# A helical minibinder on the sheet of a lipocalin-like protein

A phenylalanine stands out from the β-strands of the target, a lipocalin-like domain-containing protein from Bacteroidia. The site around it combines glycines and aliphatic side chains with tyrosines and several charged residues. All the structures and binding effects described here came from computational prediction rather than measurement.

Target sequence: MDLTGKWRYIENYGYGVAEGELYLKQKGQMLAGRIVFTDKVEGESSYMIQEFLKGELEGRKVRLEAVEFDIIHSEFPITYQLDHWFGLLVDDNTIKGVSKDGQGVEGYFEFEKVATSLPMEI

Starting minibinder, 89 residues: SEHQVLHSLLRYLIEKVPDEDILAALVDLFVDTLKKYSAATTIDEMIAVFQKYVGKVKDFIKEYPDGKSFGEIFINVLKDLIANLRARQ

Co-folded model of the target and the binder:
Amino acid sequence: MDLTGKWRYIENYGYGVAEGELYLKQKGQMLAGRIVFTDKVEGESSYMIQEFLKGELEGRKVRLEAVEFDIIHSEFPITYQLDHWFGLLVDDNTIKGVSKDGQGVEGYFEFEKVATSLPMEI
Amino acid sequence: SEHQVLHSLLRYLIEKVPDEDILAALVDLFVDTLKKYSAATTIDEMIAVFQKYVGKVKDFIKEYPDGKSFGEIFINVLKDLIANLRARQ
């Protein structure tokens, strides 16, 4: 199976939801990518972050780690911690799992593949 | 909190369940449990969700007998969450 492509991203961490897109490129068991998302907390301004990722695929188990981030938009100054994702490829087009950042914020995420080609640089 | 307990359970299942088809079915069921729990707005609703999903995990065990031990862990966690929520009422 080949994870290369564009994926829709949704995450729930209790008090908020992140939504965005994940761009993955796979070479062997190694993954590289970029994720762009906004946080949506009820009654508050959203903020938008881009993270560059590395990771691996072992069987159907997917690990992704943010290695760099950019804050694209935020109403107020924020300190952001690099995210880690650990999930399972439950079918060819869906990854589900758990995430955690450096502050210990825990989330549940889904990636759903929306394109099998990746026409852009990573 | 229920969120933290469920996070730990999902991580445990992904790490420990060796059969990938059984794991996929468990993860799908777990994420569905989470989605329904997250939509609940009262303690009574949260309890009702967990009670319903105890039943769904029992159905999973019938379909996937080789996953029984992991399904029973899932059930026990759900029952513990129900008990804790009842104690808070």
């Amino acid at each position: 199976m080949d994870l290369t492509g564009k994926w829709r991203y949704i995450e729930n961490y209790g008090y908020g939801v992140a939504e965005g897109e994940l761009y993955l490129k796979q070479k062997g068991q190694m993954l590289a990518g970029r994720i762009v998302f906004t946080d949506k907390v009820e009654g508050e301004s959203s903020y938008m972050i881009q993270e560059f990722l590395k990771g691996e695929l072992e069987g159907r188990k997917v690990r992704l780690e943010a290695v760099e981030f950019d804050i694209i938009h935020s109403e107020f100054p924020i300190t952001y911690q690099l995210d880690h994702w650990f999930g399972l490829l439950v079918d060819d087009n869906t990854i589900k799992g758990v995430s955690k950042d450096g502050q210990g914020v825990e989330g549940y995420f889904e990636f759903e593949k929306v394109a099998t080609s990746l026409p852009m640089e990573i | 909190s229920e969120h933290q307990v469920l996070h730990s359970l999902l991580r445990y299942l992904i790490e420990k369940v060796p059969d990938e088809d059984i794991l996929a079915a468990l993860v799908d069921l777990f994420v569905d449990t989470l989605k329904k729990y997250s939509a609940a707005t009262t303690i009574d609703e949260m309890i009702a969700v967990f009670q319903k999903y105890v039943g769904k995990v029992k159905d999973f065990i019938k379909e996937y007998p080789d996953g029984k031990s992991f399904g029973e862990i899932f059930i026990n966690v759900l029952k513990d969450l129900i008990a804790n929520l009842r104690a808070r009422q």

The phenylalanine, F86, lay under binder helix 1, which also covered target G97 and V98 and reached Y108. Helix 2 ran across target L88 and V90 and formed salt bridges with R60, K96 and E110. Each design below carried one mutation and was compared with its parent, the best design up to that point.

## The middle of helix 1

The first design made the mutation L10Y, replacing a binder leucine that rested on target G97 and V98. Predicted binding was far weaker, and the complex could not be modelled with confidence. Glycine leaves a strand's backbone open to close approach, so the helix probably sat too near the sheet to fit a tyrosine ring.

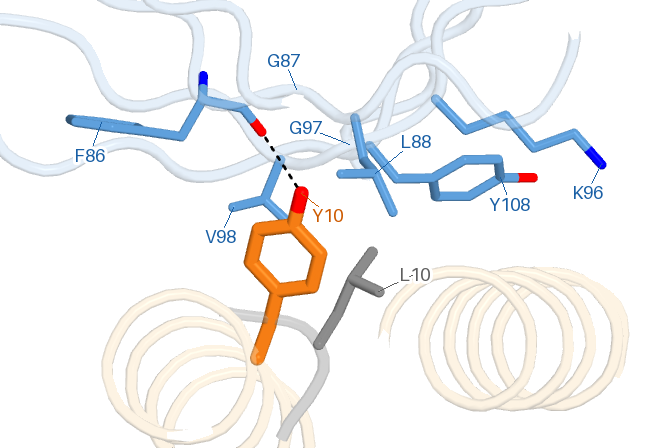
L10Y, with the old side chain in gray, the new one in orange and target residues, including F86, G97 and V98, in blue. The close-ups each come from a single predicted structure, whose polar contacts are dashed; the text counts only contacts that most of the models share.

L10W put tryptophan in place of the same leucine over target G97 and V98. This design ranked worse than the parent, and it too lacked a reliable bound structure. Crowding was again plausible, although size alone could not explain why the larger ring cost less than tyrosine.

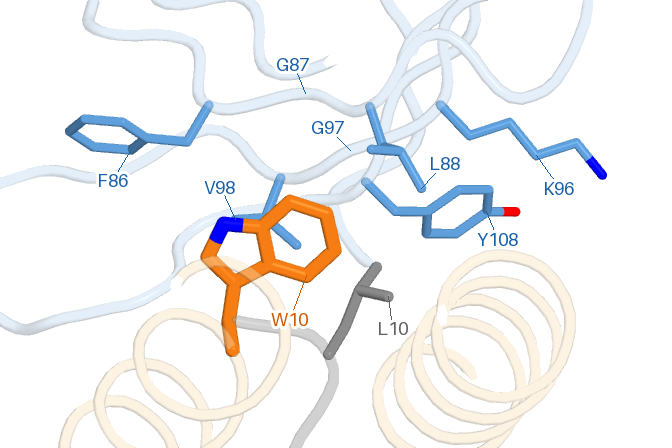
L10W among target F86, L88, G97, V98 and Y108.

## Helix 2 beside target K96

Binder D28 formed a salt bridge with target K96, and D28N removed its charge while keeping nearly the same shape. Predicted binding was stronger, and this design became the parent. The asparagine hydrogen-bonded to K96 and also lay against target V90. A neutral amide is easier to shield from water than a carboxylate, which may have suited a position between a lysine and a valine.

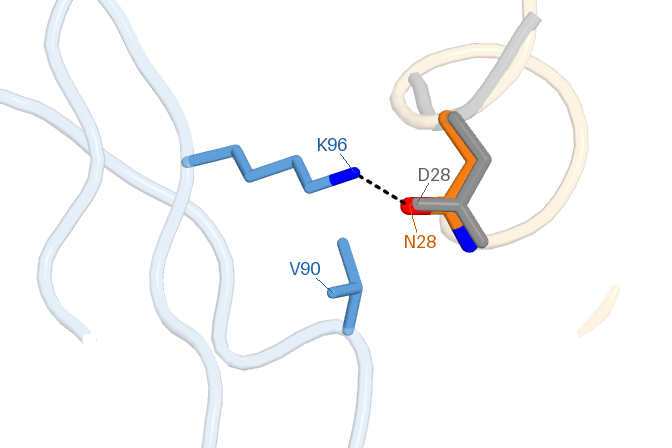
D28N beside target V90 and K96.

N28F then exchanged that asparagine, with its contacts to target V90 and K96, for a nonpolar ring. The mutation was expected to hurt. Phenylalanine still touched V90 but could not hydrogen-bond to K96. Binder V27 also lost contact with V90, and binder K35 lost its salt bridge to target E110. The position seemed to prefer a compact polar group to added hydrophobic bulk.

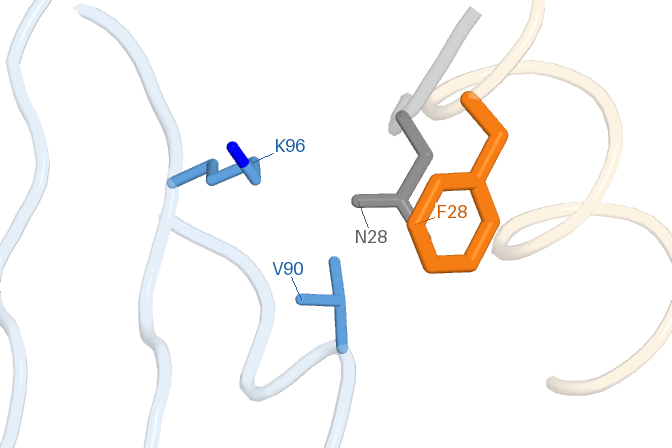
N28F with target V90 and K96.

## Helix 1 over target G97 and F86

L10D introduced an acid where the binder's leucine met target G97 and V98. The design ranked far worse, with no dependable placement on the target. Aspartate probably gave up nonpolar contact while forcing a charge into a sheltered spot. Together with the aromatic variants, this suggested that both shape and hydrophobicity mattered here.

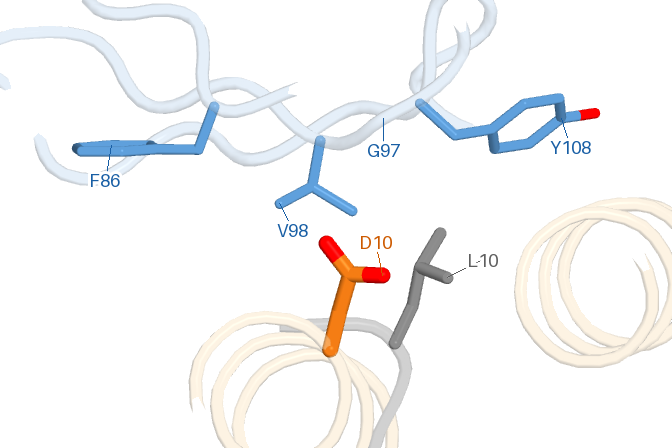
L10D near target F86, G97, V98 and Y108.

One helical turn along, I14Y replaced an isoleucine that touched target F86 and made a backbone hydrogen bond to K61. Predicted binding was weaker. Yet the tyrosine kept both interactions, spread over target K61, G87 and L88, and hydrogen-bonded to the G87 backbone. Elsewhere, binder E20 gained a hydrogen bond to the backbone of target R60, while binder E15 lost contact with F86. The contacts did not readily explain the result, though fitting in a large ring may have carried a cost.

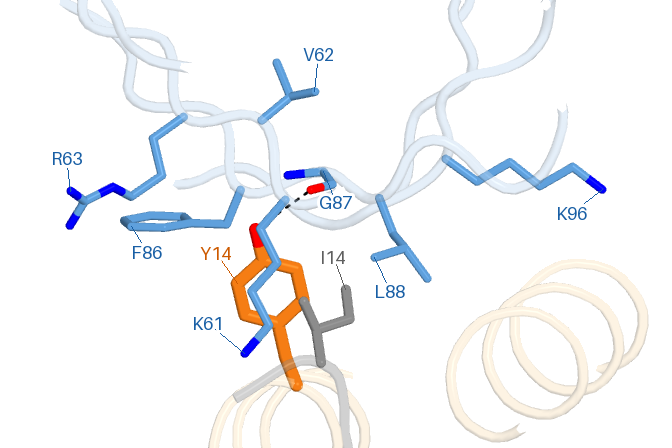
I14Y alongside target K61, F86, G87 and L88.

## Helix 2 over target L88 and V90

A24F enlarged a binder alanine that sat against target V90. It ranked worse than the parent. The phenylalanine reached target R60 and L88 instead, and binder F30 picked up target Y108. However, binder V27 and N28 both came away from V90, and the salt bridge from binder D21 to R60 disappeared. The ring probably shifted helix 2 at the expense of its existing fit.

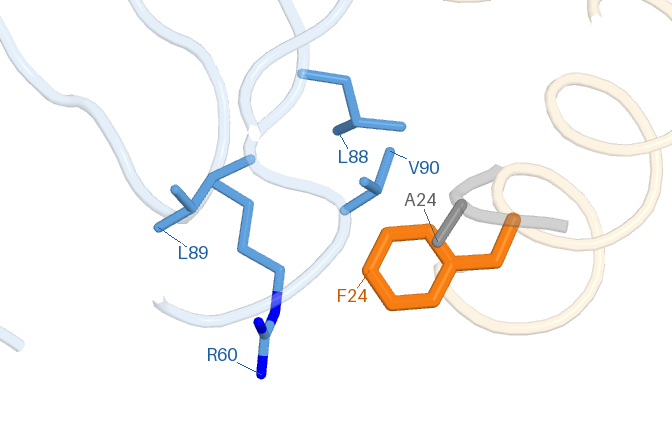
A24F near target R60, L88 and V90.

Binder V27 nestled among target L88, V90 and K96, and the next design carried V27Y. This mutation was expected to hurt badly, and no trustworthy model of the complex emerged. A space lined by aliphatic side chains and the stem of a lysine likely had room for valine but not for a long, rigid ring.

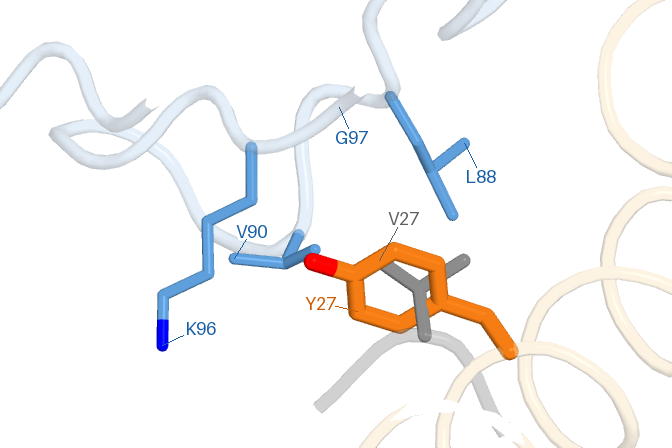
V27Y among target L88, V90, K96 and G97.

## Along the length of helix 1

I14S placed a small polar residue where isoleucine had touched target F86 and bonded through its backbone to K61. Predicted binding was much weaker, and the binder's position became uncertain. Serine could in principle make the same backbone bond, so the loss pointed to the hydrophobic side chain as the important part.

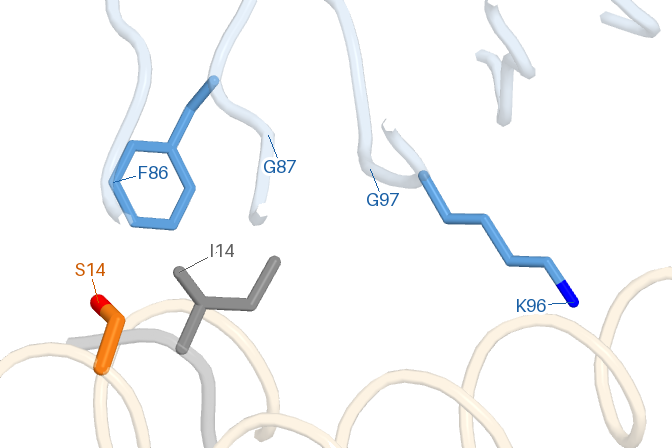
I14S with target F86, G87, K96 and G97.

L6Y changed a binder leucine that had no consistent contact with the target. The design ranked worse. Tyrosine found no lasting contact either, and neighboring binder H7 stopped packing against target Y108. The effect may have been indirect, through the packing of the binder's own helices, but the contacts left the cause unclear.

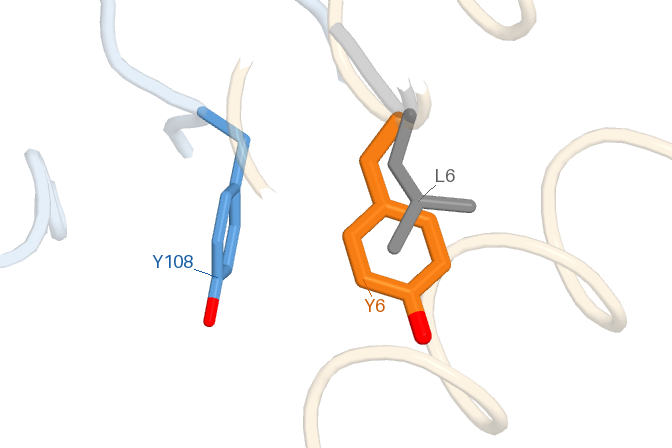
L6Y and target Y108.

Toward the other end of the helix, E15W replaced a glutamate that leaned on target F86. Predicted binding was far weaker than the parent's. There was no reliable structure to explain why. Tryptophan may have been too bulky for a place where glutamate could lay its methylenes against the ring and leave its charge in water.

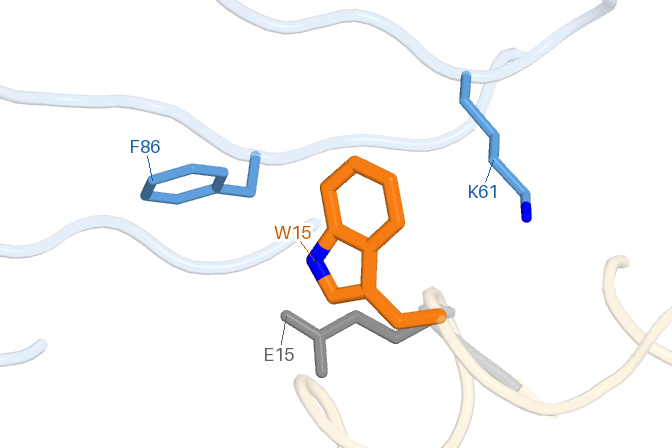
E15W beside target K61 and F86.

H3S shortened a histidine near the binder's N-terminus that touched the target loop residues Y13 and G14. The ranking was essentially unchanged, and the parent was retained. Serine made no persistent target contact, and binder H7 lost its packing on target Y108. Meanwhile, binder I14 reached target G87, and binder E15 gained a backbone hydrogen bond to K61. Either these changes balanced or the loop contact contributed little.

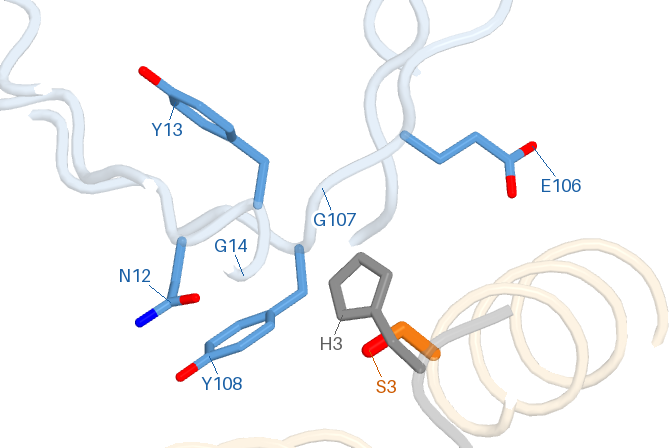
H3S near target Y13, G14, E106 and Y108.

## The nonpolar center under both helices

V27D swapped the binder valine lying against target L88, V90 and K96 for an aspartate. It ranked far worse, and no bound arrangement could be assigned with confidence. The nearby lysine apparently could not compensate for pressing a carboxylate against leucine and valine. Like binder position 10, this one tolerated neither the acid nor a tyrosine.

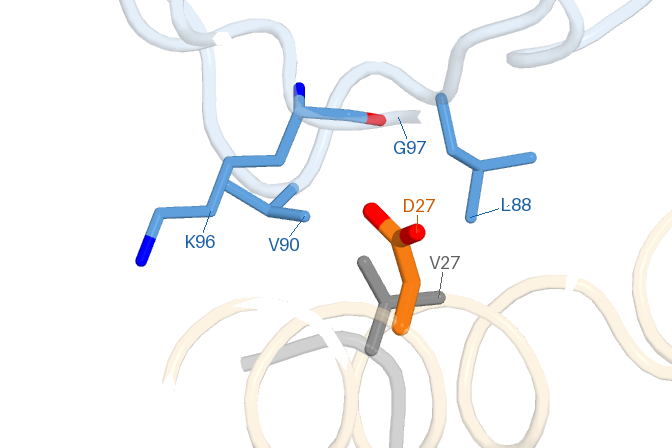
V27D among target L88, V90, K96 and G97.

I14L moved the branch point of the binder side chain that touched target F86, at the residue whose backbone bonded to K61. Predicted binding was far stronger, and this design, which also carried D28N, became the parent. Leucine kept both interactions and added target G87. Binder E20 gained contact with target G59 and a hydrogen bond to the R60 backbone, and binder F30 reached Y108, although binder V27 lost L88.

Leucine and isoleucine are the same size, so shape was the likely cause. Branching farther from the backbone may have let the side chain settle over the glycine without the bulk of tyrosine. Leucine is also generally more comfortable in a helix.

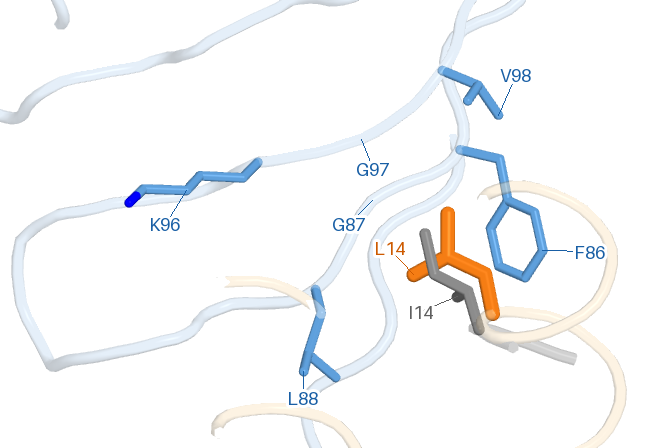
I14L with target F86, G87, L88 and V98.

## The start of helix 1 near target E106

In the new parent, binder H3 touched target Y13, G14 and Y108, hydrogen-bonded to the E106 backbone and used its own backbone to bond to Y108. H3N left predicted binding about the same and was not carried forward. Asparagine only grazed target G14, binder H7 lost its interactions with Y108, and binder N28 left V90. In exchange, binder V31 reached Y108, and binder R11 formed a salt bridge with E106 while approaching the like charge of target K100. As with serine, rearrangements elsewhere may have made up for the histidine.

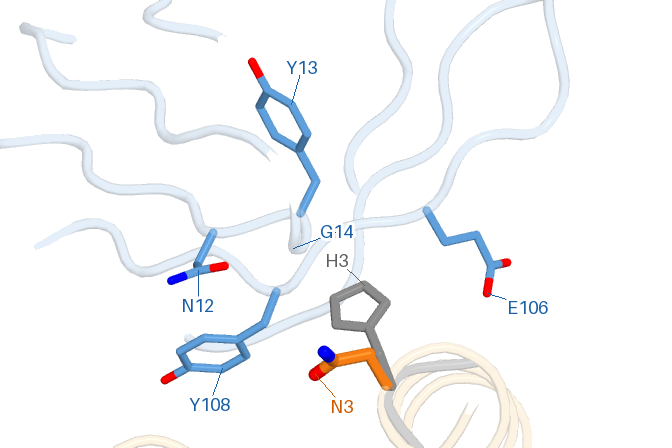
H3N near target Y13, G14, E106 and Y108.

H7V replaced a binder histidine that lay across target V98, E106, G107 and Y108, with hydrogen bonds to the S99 backbone and from its own backbone to Y108. The mutation was expected to help, and the design became the parent. Valine retained the packing on V98, E106 and G107. Binder R11 took over the bond to S99 and formed a salt bridge with E106, while binder L14 reached V98. Binder L10 lost contact with G97 and Y108, and binder H3 lost its backbone bond to Y108. The smaller nonpolar residue probably covered the sheet adequately while leaving room for the arginine.

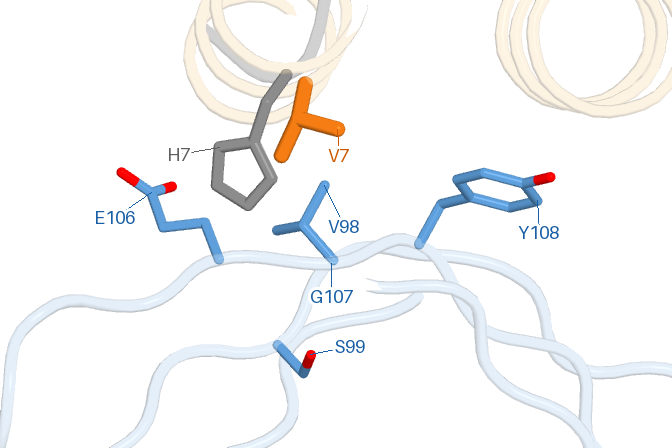
H7V over target V98, S99, E106, G107 and Y108.

Q4K added a positive charge in place of a binder glutamine with no stable target contact. The design ranked about level with the parent and was not kept. Lysine did not engage the target either, and the only new contact was between binder R11 and target K100. The side chain probably stayed in solvent, where its charge mattered little.

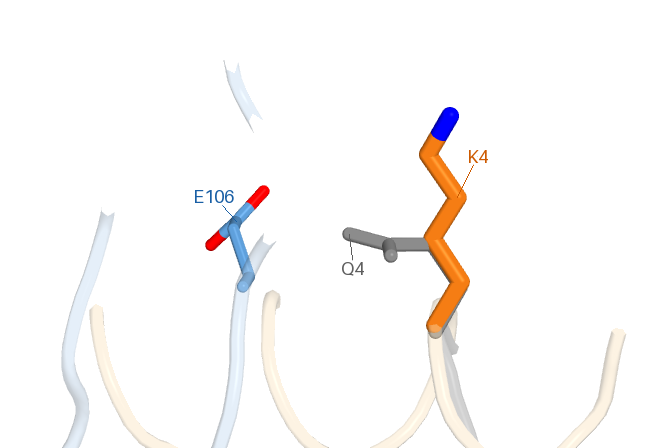
Q4K and target E106.

## The whole interface

The best design combined H7V, I14L and D28N, and it ranked far better than the start.

Final sequence: SEHQVLVSLLRYLLEKVPDEDILAALVNLFVDTLKKYSAATTIDEMIAVFQKYVGKVKDFIKEYPDGKSFGEIFINVLKDLIANLRARQ

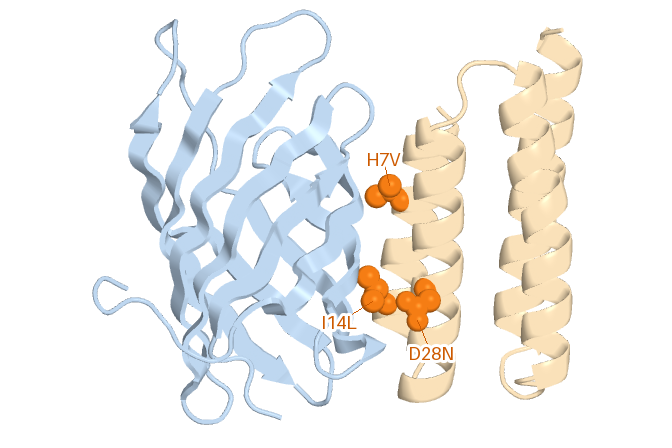
The final complex, with the target in pale blue, the binder in pale orange and the side chains from H7V, I14L and D28N as orange spheres.

In this confidently modelled complex, aliphatic side chains carried the center of the interface. The predictions favored leucine at binder position 10 against target V98, leucine at 14 over F86, G87 and V98, and valine at 27 against V90 and K96. Beside these they favored small residues, with valine at binder position 7 over target V98 and G107, and alanine at 24 against V90.

Polar residues surrounded that center. Neutral asparagine was preferred at binder position 28, even over a salt bridge to target K96, and glutamate was far preferable to tryptophan at 15. Binder R11, D21 and K35 paired with target E106, R60 and E110 respectively, though no mutation tested those residues directly. Binder positions 3 and 4 accepted the polar replacements tried.

The predictions argued against acids at binder positions 10 and 27, against serine at 14, and against added aromatic bulk, which ranked worse wherever it was introduced. Overall, they favored helices lying close to the sheet on compact nonpolar side chains, with hydrogen bonds and charges around the edge.